# Redesigning a Nanobody Against Hemerythrin, One Trial at a Time

The target is a bacterial hemerythrin, or possibly one domain of it: MAEADIAVLDVRSMPPAVRHGNIFARFESLQSGEHFVLVNDHDPKPLYYQFAAEQAGRFSWTYLEEGPEVWRVRIGRSA

The starting binder is a nanobody, numbered here sequentially along the chain rather than by an antibody scheme: QVQLQESGGGLVQPGGSLRLSCAASGTTFKDNTVGWYRQAPGKERELVASIFVYGDTKYAESVEGRFTISRDNVKNTLYLQMNSLKPEDTAMYYCRDLSRGSWGQGTQVTVSS

Predicted starting complex, target first:
């Protein structure tokens, strides 16, 4: 199966009010070494800063696609 | 505004089954990540099971194979089917809308011989 079809969380059609909650819920469900791919309609840089503040040393962040219309970030749990 | 109402708890013998329900208002489970947590006396609250926006599920290792989370988006209701219950499953069980951070009031499950 394609990586984009498995473990993908596409938030573009979600109400803004639930996007961050859904993203952190997915992250909290990961075991060490697991990841998911976030698909967003803009650079999720504010989300990165929230991960850096709250999950320091426990996450990984890899841009897979950097816009301008579609942004894909692999977010993983390292510990 | 968000209200989560659990039901279905009770006293049951080891090996028995219970089905918990959580009715929601002020939120729509269809677009949300939702789950069940539990807290045993003297322990921290722990995630039991969750169901994500696309329907995939995750379970705590201690309950996998025995518990099944499901939801009915028409009734806006979350369920937890608990089979093969053990005394260590005794806890207050909470429904949570993880997307909004909202909690229900809890329903007590007691597994005792």
């Amino acid at each position: 199966m394609a990586e984009a079809d498995i473990a993908v969380l596409d938030v573009r059609s979600m109400p803004p009010a639930v996007r961050h909650g859904n993203i952190f819920a997915r992250f909290e469900s990961l075991q060490s070494g697991e990841h998911f791919v976030l698909v967003n309609d803009h650079d999720p840089k504010p989300l990165y800063y929230q991960f850096a503040a709250e999950q320091a040393g426990r996450f990984s962040w890899t841009y897979l696609e950097e816009g301008p219309e579609v942004w894909r970030v692999r977010i993983g749990r390292s510990a | 505004q968000v209200q989560l109402q659990e039901s279905g708890g009770g006293l049951v013998q080891p090996g028995g089954s219970l089905r918990l329900s959580c009715a929601a208002s002020g939120t729509t489970f269809k677009d949300n990540t939702v789950g069940w947590y539990r807290q045993a006396p003297g322990k921290e609250r722990e995630l039991v099971a969750s169901i994500f926006v696309y329907g995939d599920t995750k379970y705590a290792e201690s309950v996998e194979g025995r518990f099944t989370i499901s939801r009915d988006n028409v009734k806006n209701t979350l369920y937890l089917q608990m089979n093969s219950l053990k005394p260590e499953d005794t806890a207050m069980y909470y429904c949570r809308d993880l997307s909004r951070g909202s909690w229900g009031q809890g329903t007590q499950v007691t597994v005792s011989s």

The structures and the verdicts on binding below all come from computer prediction; nothing here was measured at the bench.

## Trial 1: V53→I

Trial 1 replaced V53, in the binder's CDR2, with isoleucine, and the variant scored below the starting design, which served as the first reference. V53 had sat against the target's M14 and N22, a small greasy side chain filling a small space. Isoleucine is just as greasy but slightly larger, and the model did not settle on a reliable placement for it. The likeliest reading is that this spot has little room for extra bulk. The reference kept its valine.

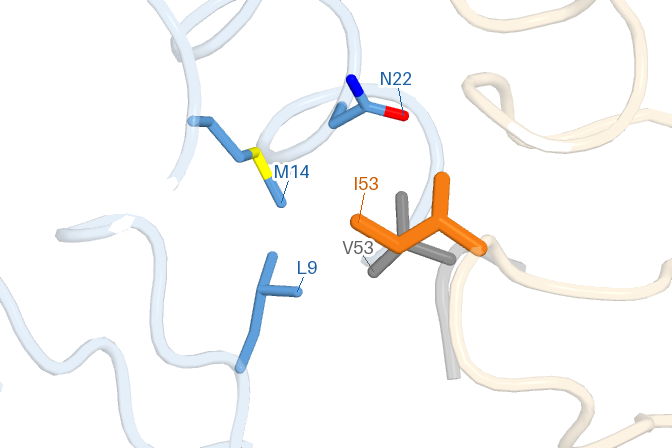
Close-up of V53→I beside the target's L9, M14 and N22, with the old side chain in gray, the new one in orange and the target's residues in blue. Here and below, any dashes link polar atoms that lie close in one sampled model; the text follows the consensus of the predictions, so the two can differ.

## Trial 2: K58→R + L98→F

Trial 2 made two substitutions, K58→R in CDR2 and L98→F in CDR3, and the pair came out behind in the prediction. In the reference, K58 formed a salt bridge with the target's E34, while L98 rested against the target's A25. Arginine keeps the positive charge and phenylalanine keeps the greasy character, so both changes were mainly of size and shape. Neither new side chain was placed with any certainty. Perhaps one or both fit less well than the originals, but with the two made together, the loss cannot be assigned to either. The reference was unchanged.

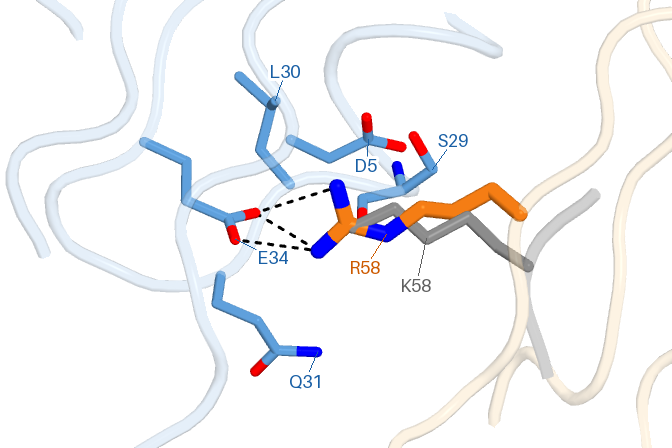
Close-up of K58→R, with the target's D5, S29, L30, Q31 and E34 drawn.

## Trial 3: S99→T

Trial 3 changed S99, in CDR3, to threonine, and the modelled interaction got stronger. S99 had made a hydrogen bond to the target's N22. Threonine also carries a hydroxyl, and T99 kept that hydrogen bond while adding contact with the surfaces of G21 and N22. The extra methyl group probably accounts for the gain: it adds a little nonpolar contact without giving up the polar one. This variant became the reference, so the next trials all carried T99.

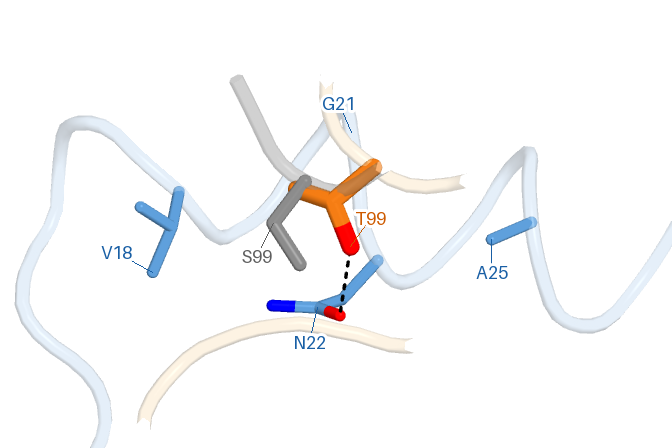
Close-up of S99→T, with the target's V18, G21, N22 and A25 drawn.

## Trial 4: F52→L

Trial 4 swapped F52, in CDR2, for leucine, and the variant scored below the reference. F52 had laid its aromatic ring against the target's R26 and S29. Leucine is also hydrophobic, but it is smaller and has no ring, and the model gave it no dependable position. A flat aromatic surface can sit well against an arginine side chain, so losing the ring is a plausible cause of the weaker prediction. F52 stayed.

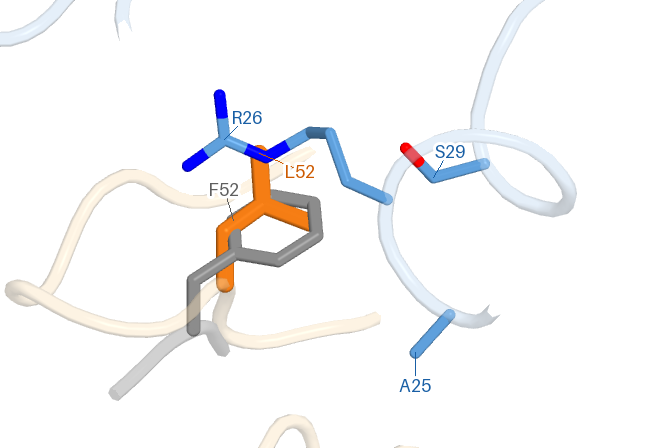
Close-up of F52→L, with the target's A25, R26 and S29 drawn.

## Trial 5: Y54→F + R96→L

Trial 5 combined Y54→F in CDR2 with R96→L in CDR3, and the result fell far below the reference in the prediction. Y54's side chain had made hydrogen bonds to the backbone of the target's D10 and to S13, and its ring had rested against M14. R96 had formed a salt bridge with the target's E28. The first substitution removed a hydroxyl; the second replaced a positive charge with a greasy side chain opposite an acid. Neither new residue had a trustworthy placement. Losing the charge pair may well have hurt, but this trial alone cannot divide the blame. Neither substitution was carried forward.

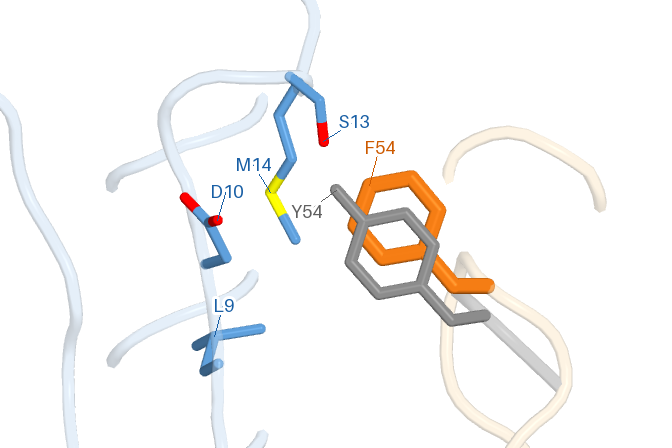
Close-up of Y54→F, with the target's L9, D10, S13 and M14 drawn.

## Trial 6: F52→V

Trial 6 returned to F52 and put valine there, and the modelled interaction became much weaker. The side chain being replaced was the same ring that lay against the target's R26 and S29. Valine is smaller still than leucine and, like it, has no aromatic face. It could not be placed reliably. The inference is that a short side chain leaves much of that surface uncovered. The reference kept phenylalanine.

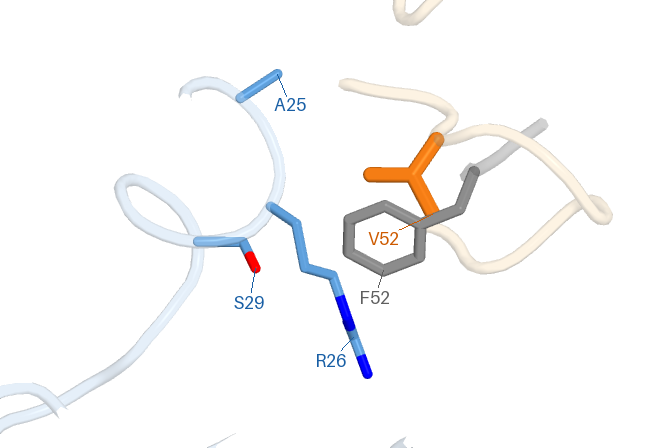
Close-up of F52→V, with the target's A25, R26 and S29 drawn.

## Trial 7: Y54→R

Trial 7 replaced Y54 with arginine, and the variant came out behind the reference in the prediction. Y54 had combined two side-chain hydrogen bonds, to the backbone of the target's D10 and to S13, with contact between its ring and M14. Arginine is long and can form hydrogen bonds, but it has a positive charge where the tyrosine had an aromatic ring. The model found no clear position for it. A charged group is probably a poor partner for the greasy M14. Tyrosine remained.

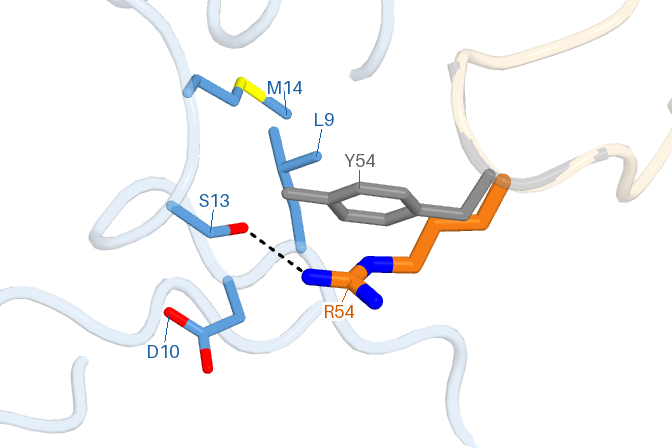
Close-up of Y54→R, with the target's L9, D10, S13 and M14 drawn.

## Trial 8: D31→G + F52→G

Trial 8 cut two side chains back to glycine, D31→G in CDR1 and F52→G in CDR2, and the pair scored far below the reference. D31 had reached the target's N22 through a hydrogen bond from its own backbone, not its side chain. F52 had covered R26 and S29 with its ring. Glycine has no side chain to cover anything, so the loss at position 52 is a reasonable suspect, though glycine's flexibility at position 31 could also have mattered. The trial does not separate the two, and neither was kept.

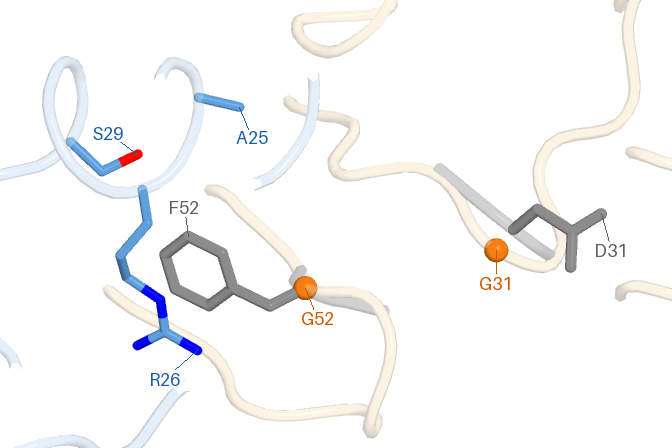
Close-up of D31→G and F52→G, with the variant laid onto the earlier design's pose and the target's A25, R26 and S29 drawn.

## Trial 9: F52→Y + R96→K

Trial 9 paired two conservative substitutions, F52→Y in CDR2 and R96→K in CDR3, and the prediction was far worse than for the reference. Tyrosine keeps the aromatic ring that lay against the target's R26 and S29 but adds a hydroxyl. Lysine keeps the positive charge that R96 had set against E28 but has a different shape. Neither was modelled in a dependable position. On paper both should be tolerable, so the size of the drop is surprising, and the contacts do not show which substitution caused it. Both were dropped.

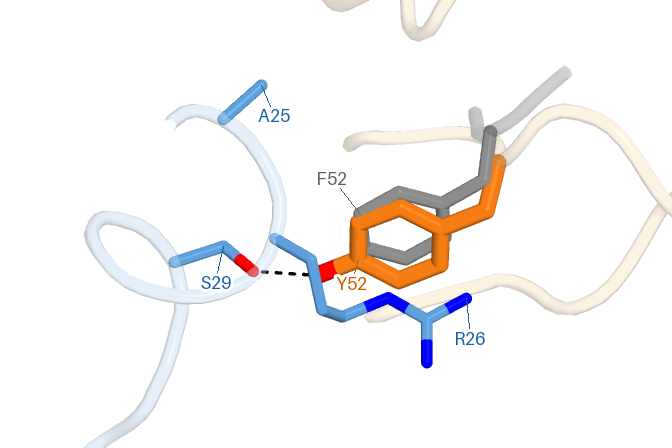
Close-up of F52→Y, with the target's A25, R26 and S29 drawn.

## Trial 10: Y54→G + T99→S

Trial 10 joined Y54→G in CDR2 with T99→S in CDR3, and the modelled interaction got weaker. The first substitution removed the whole side chain that had touched the target's M14 and hydrogen-bonded to S13 and the backbone of D10. The second undid the change from trial 3, taking away the methyl group that had helped T99 cover G21 and N22. Neither new residue was placed reliably. Both changes shed contact surface, which fits the result, but their shares cannot be told apart. The reference kept Y54 and T99.

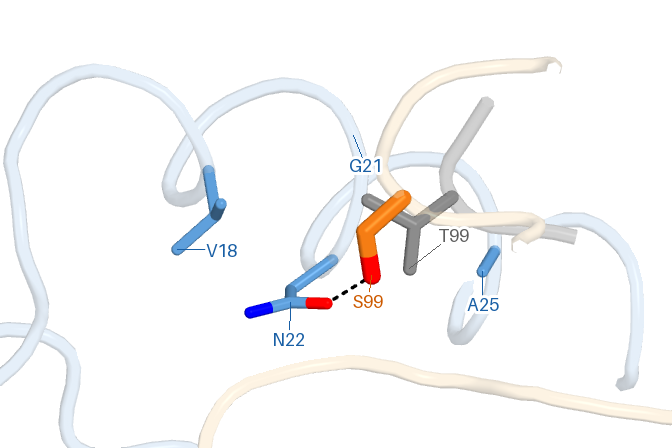
Close-up of T99→S, with the target's V18, G21, N22 and A25 drawn.

## Trial 11: Y54→D

Trial 11 put aspartate at position 54, and the variant scored below the reference. The tyrosine it replaced had touched the target's M14 and hydrogen-bonded to S13 and the backbone of D10. Aspartate is small and negatively charged, and the model gave it no firm position. It offers no ring to set against M14, and its charge suits a greasy neighbor badly, which probably explains the drop. Y54 stayed in place.

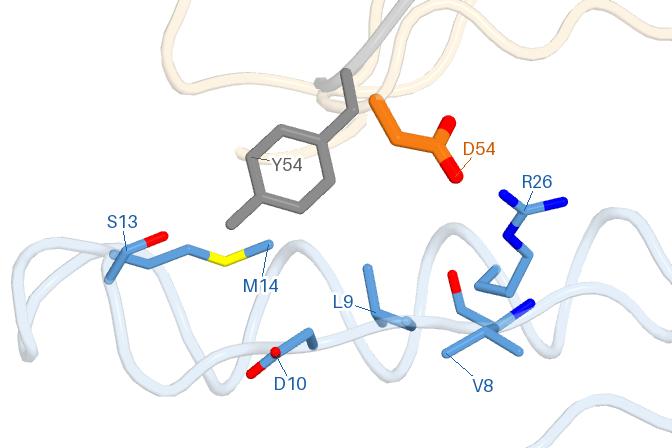
Close-up of Y54→D, with the target's V8, L9, D10, S13, M14 and R26 drawn.

## Trial 12: D31→L + G101→R

Trial 12 combined D31→L in CDR1 with G101→R in CDR3, and the pair came out ahead in the prediction. L31 kept the backbone hydrogen bond to the target's N22 that D31 had made, while its new side chain touched no target residue. G101 had no steady contact before; R101 formed a salt bridge with the target's E54. Nearby, L98 also came to rest against E28. The new charge pair is the most visible candidate for the gain, but D31→L was not tested by itself, so its share is unknown. Both substitutions entered the reference.

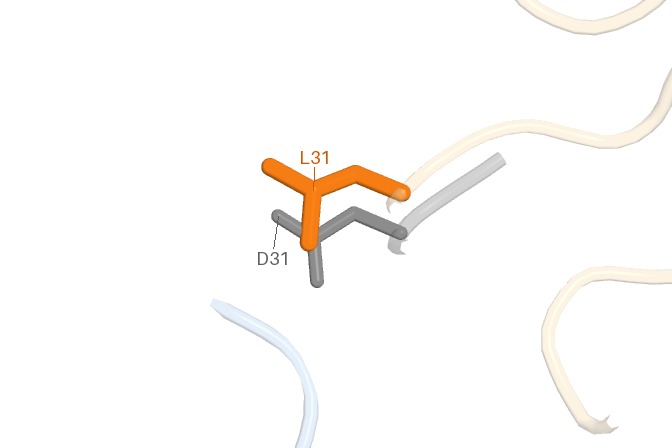
Close-up of D31→L, where no target residue lies close enough to be drawn.

## Trial 13: F52→E

Trial 13 exchanged F52 for glutamate, and the variant came out behind the reference in the prediction. This time the new side chain had a clear position: E52 touched the target's R26 and formed a salt bridge with it. K58 also gained a hydrogen bond to the backbone of S29. Against that, D56 lost its own salt bridge with R26, L47 lost its contact with S29, and L98 lost its contact with E28. It looks as though one acid took over R26 from another, so the new charge pair largely replaced an old one while the aromatic ring was given up. The reference kept F52.

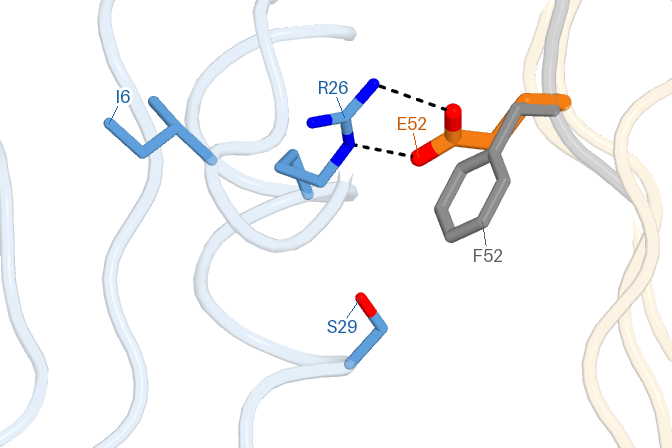
Close-up of F52→E, with the target's I6, R26 and S29 drawn.

## Trial 14: F52→G

Trial 14 tested glycine at position 52 by itself, and the modelled interaction became much weaker. The ring lying against the target's R26 and S29 was removed with nothing in its place, and the model was unsure of the loop's position there. The loss of that covering surface is the simplest explanation. The result also suggests that F52→G could have done much of the damage in trial 8, although the reference had changed since then. Phenylalanine stayed.

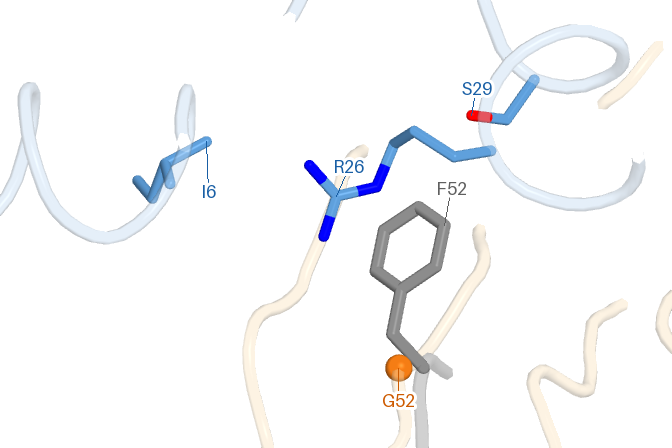
Close-up of F52→G, with the target's I6, R26 and S29 drawn.

## Trial 15: R96→N

Trial 15 replaced R96, in CDR3, with asparagine, and the variant scored far below the reference. R96 had formed a salt bridge with the target's E28. Asparagine is polar but shorter and uncharged, so it cannot form that charge pair, and it had no reliable placement. Here the substitution stood alone, so the large drop belongs to it, most likely through the lost charge. R96 was retained.

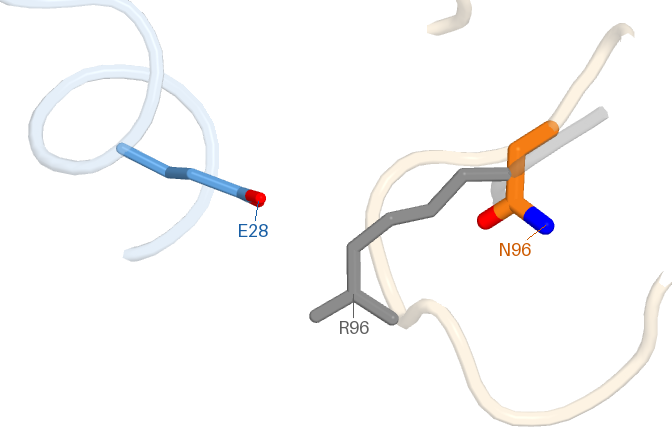
Close-up of R96→N, with the target's E28 drawn.

## Trial 16: S50→P

Trial 16 changed S50, in CDR2, to proline, and the variant came out ahead in the prediction. Both the old and the new side chain only grazed the target's S29. The one recorded shift was at K58, which exchanged looser contact with S29 for a hydrogen bond to that residue's backbone. That is a small change, and it does not fully explain the gain. Proline is more rigid than serine and might steady the loop, but the contacts cannot confirm it. P50 joined the reference.

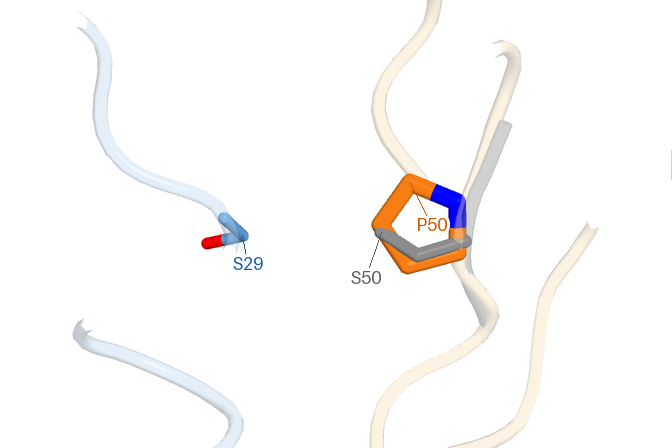
Close-up of S50→P, with the target's S29 drawn.

## Trial 17: Y54→F

Trial 17 tested phenylalanine at position 54 by itself, and it scored about level with the reference. F54 kept the contact with the target's M14 but lost the side-chain hydrogen bonds to S13 and to the backbone of D10. The ring therefore seems to matter more here than the hydroxyl, at least in the prediction. With no clear gain, the reference kept tyrosine.

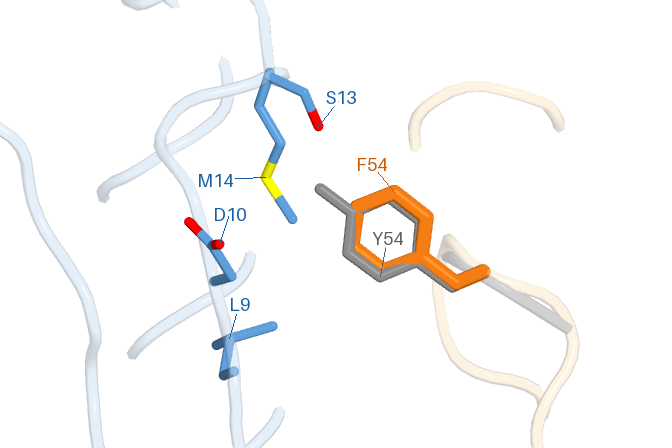
Close-up of Y54→F, with the target's L9, D10, S13 and M14 drawn.

## The final design

The best design was the reference left by trial 16, which carries D31→L, S50→P, S99→T and G101→R. It scored far above the starting nanobody, though its predicted interface is only moderately certain: QVQLQESGGGLVQPGGSLRLSCAASGTTFKLNTVGWYRQAPGKERELVAPIFVYGDTKYAESVEGRFTISRDNVKNTLYLQMNSLKPEDTAMYYCRDLTRRSWGQGTQVTVSS

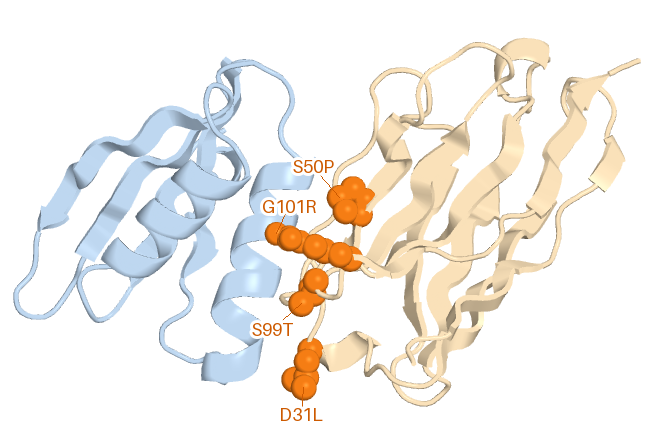
The whole final complex, with the target in pale blue, the binder in pale orange and the side chains that differ from the start shown as orange spheres.

## What this target wants from a binder

The predictions favor a binder that matches the target's charges and covers the surface between them closely. The target's acids call for positive side chains: R96 faces E28, K58 faces E34 and R101 faces E54. Position 96 has the firmest support, since asparagine alone was far worse there. Leucine and lysine also failed at that position, but each came with a second substitution, so whether lysine could serve is open. Arginine at 101 arrived together with D31→L, so its benefit is likely rather than proven.

Position 52 wants phenylalanine, lying against the target's R26 and S29. Leucine, valine, glycine and glutamate all weakened the prediction when tried alone; tyrosine was tried only alongside R96→K. Even a salt bridge to R26 did not make up for the missing ring, perhaps because D56 already supplied one.

Position 54 wants an aromatic side chain beside M14. Tyrosine and phenylalanine were about equal, while arginine and aspartate fell behind. At position 53, valine is preferred to the slightly larger isoleucine.

Around N22, small polar groups work well. T33 contacts it through both backbone and side chain, though that position was never varied. Threonine at 99 improved on serine by adding contact while keeping its hydrogen bond. Residue 31 reaches N22 through its backbone, so its side chain may be freer to change. Proline at 50 helped for reasons the contacts leave unclear.

What to avoid, then, is removing the ring at 52, losing the positive charge at 96, placing a charge beside M14, or adding bulk at 53.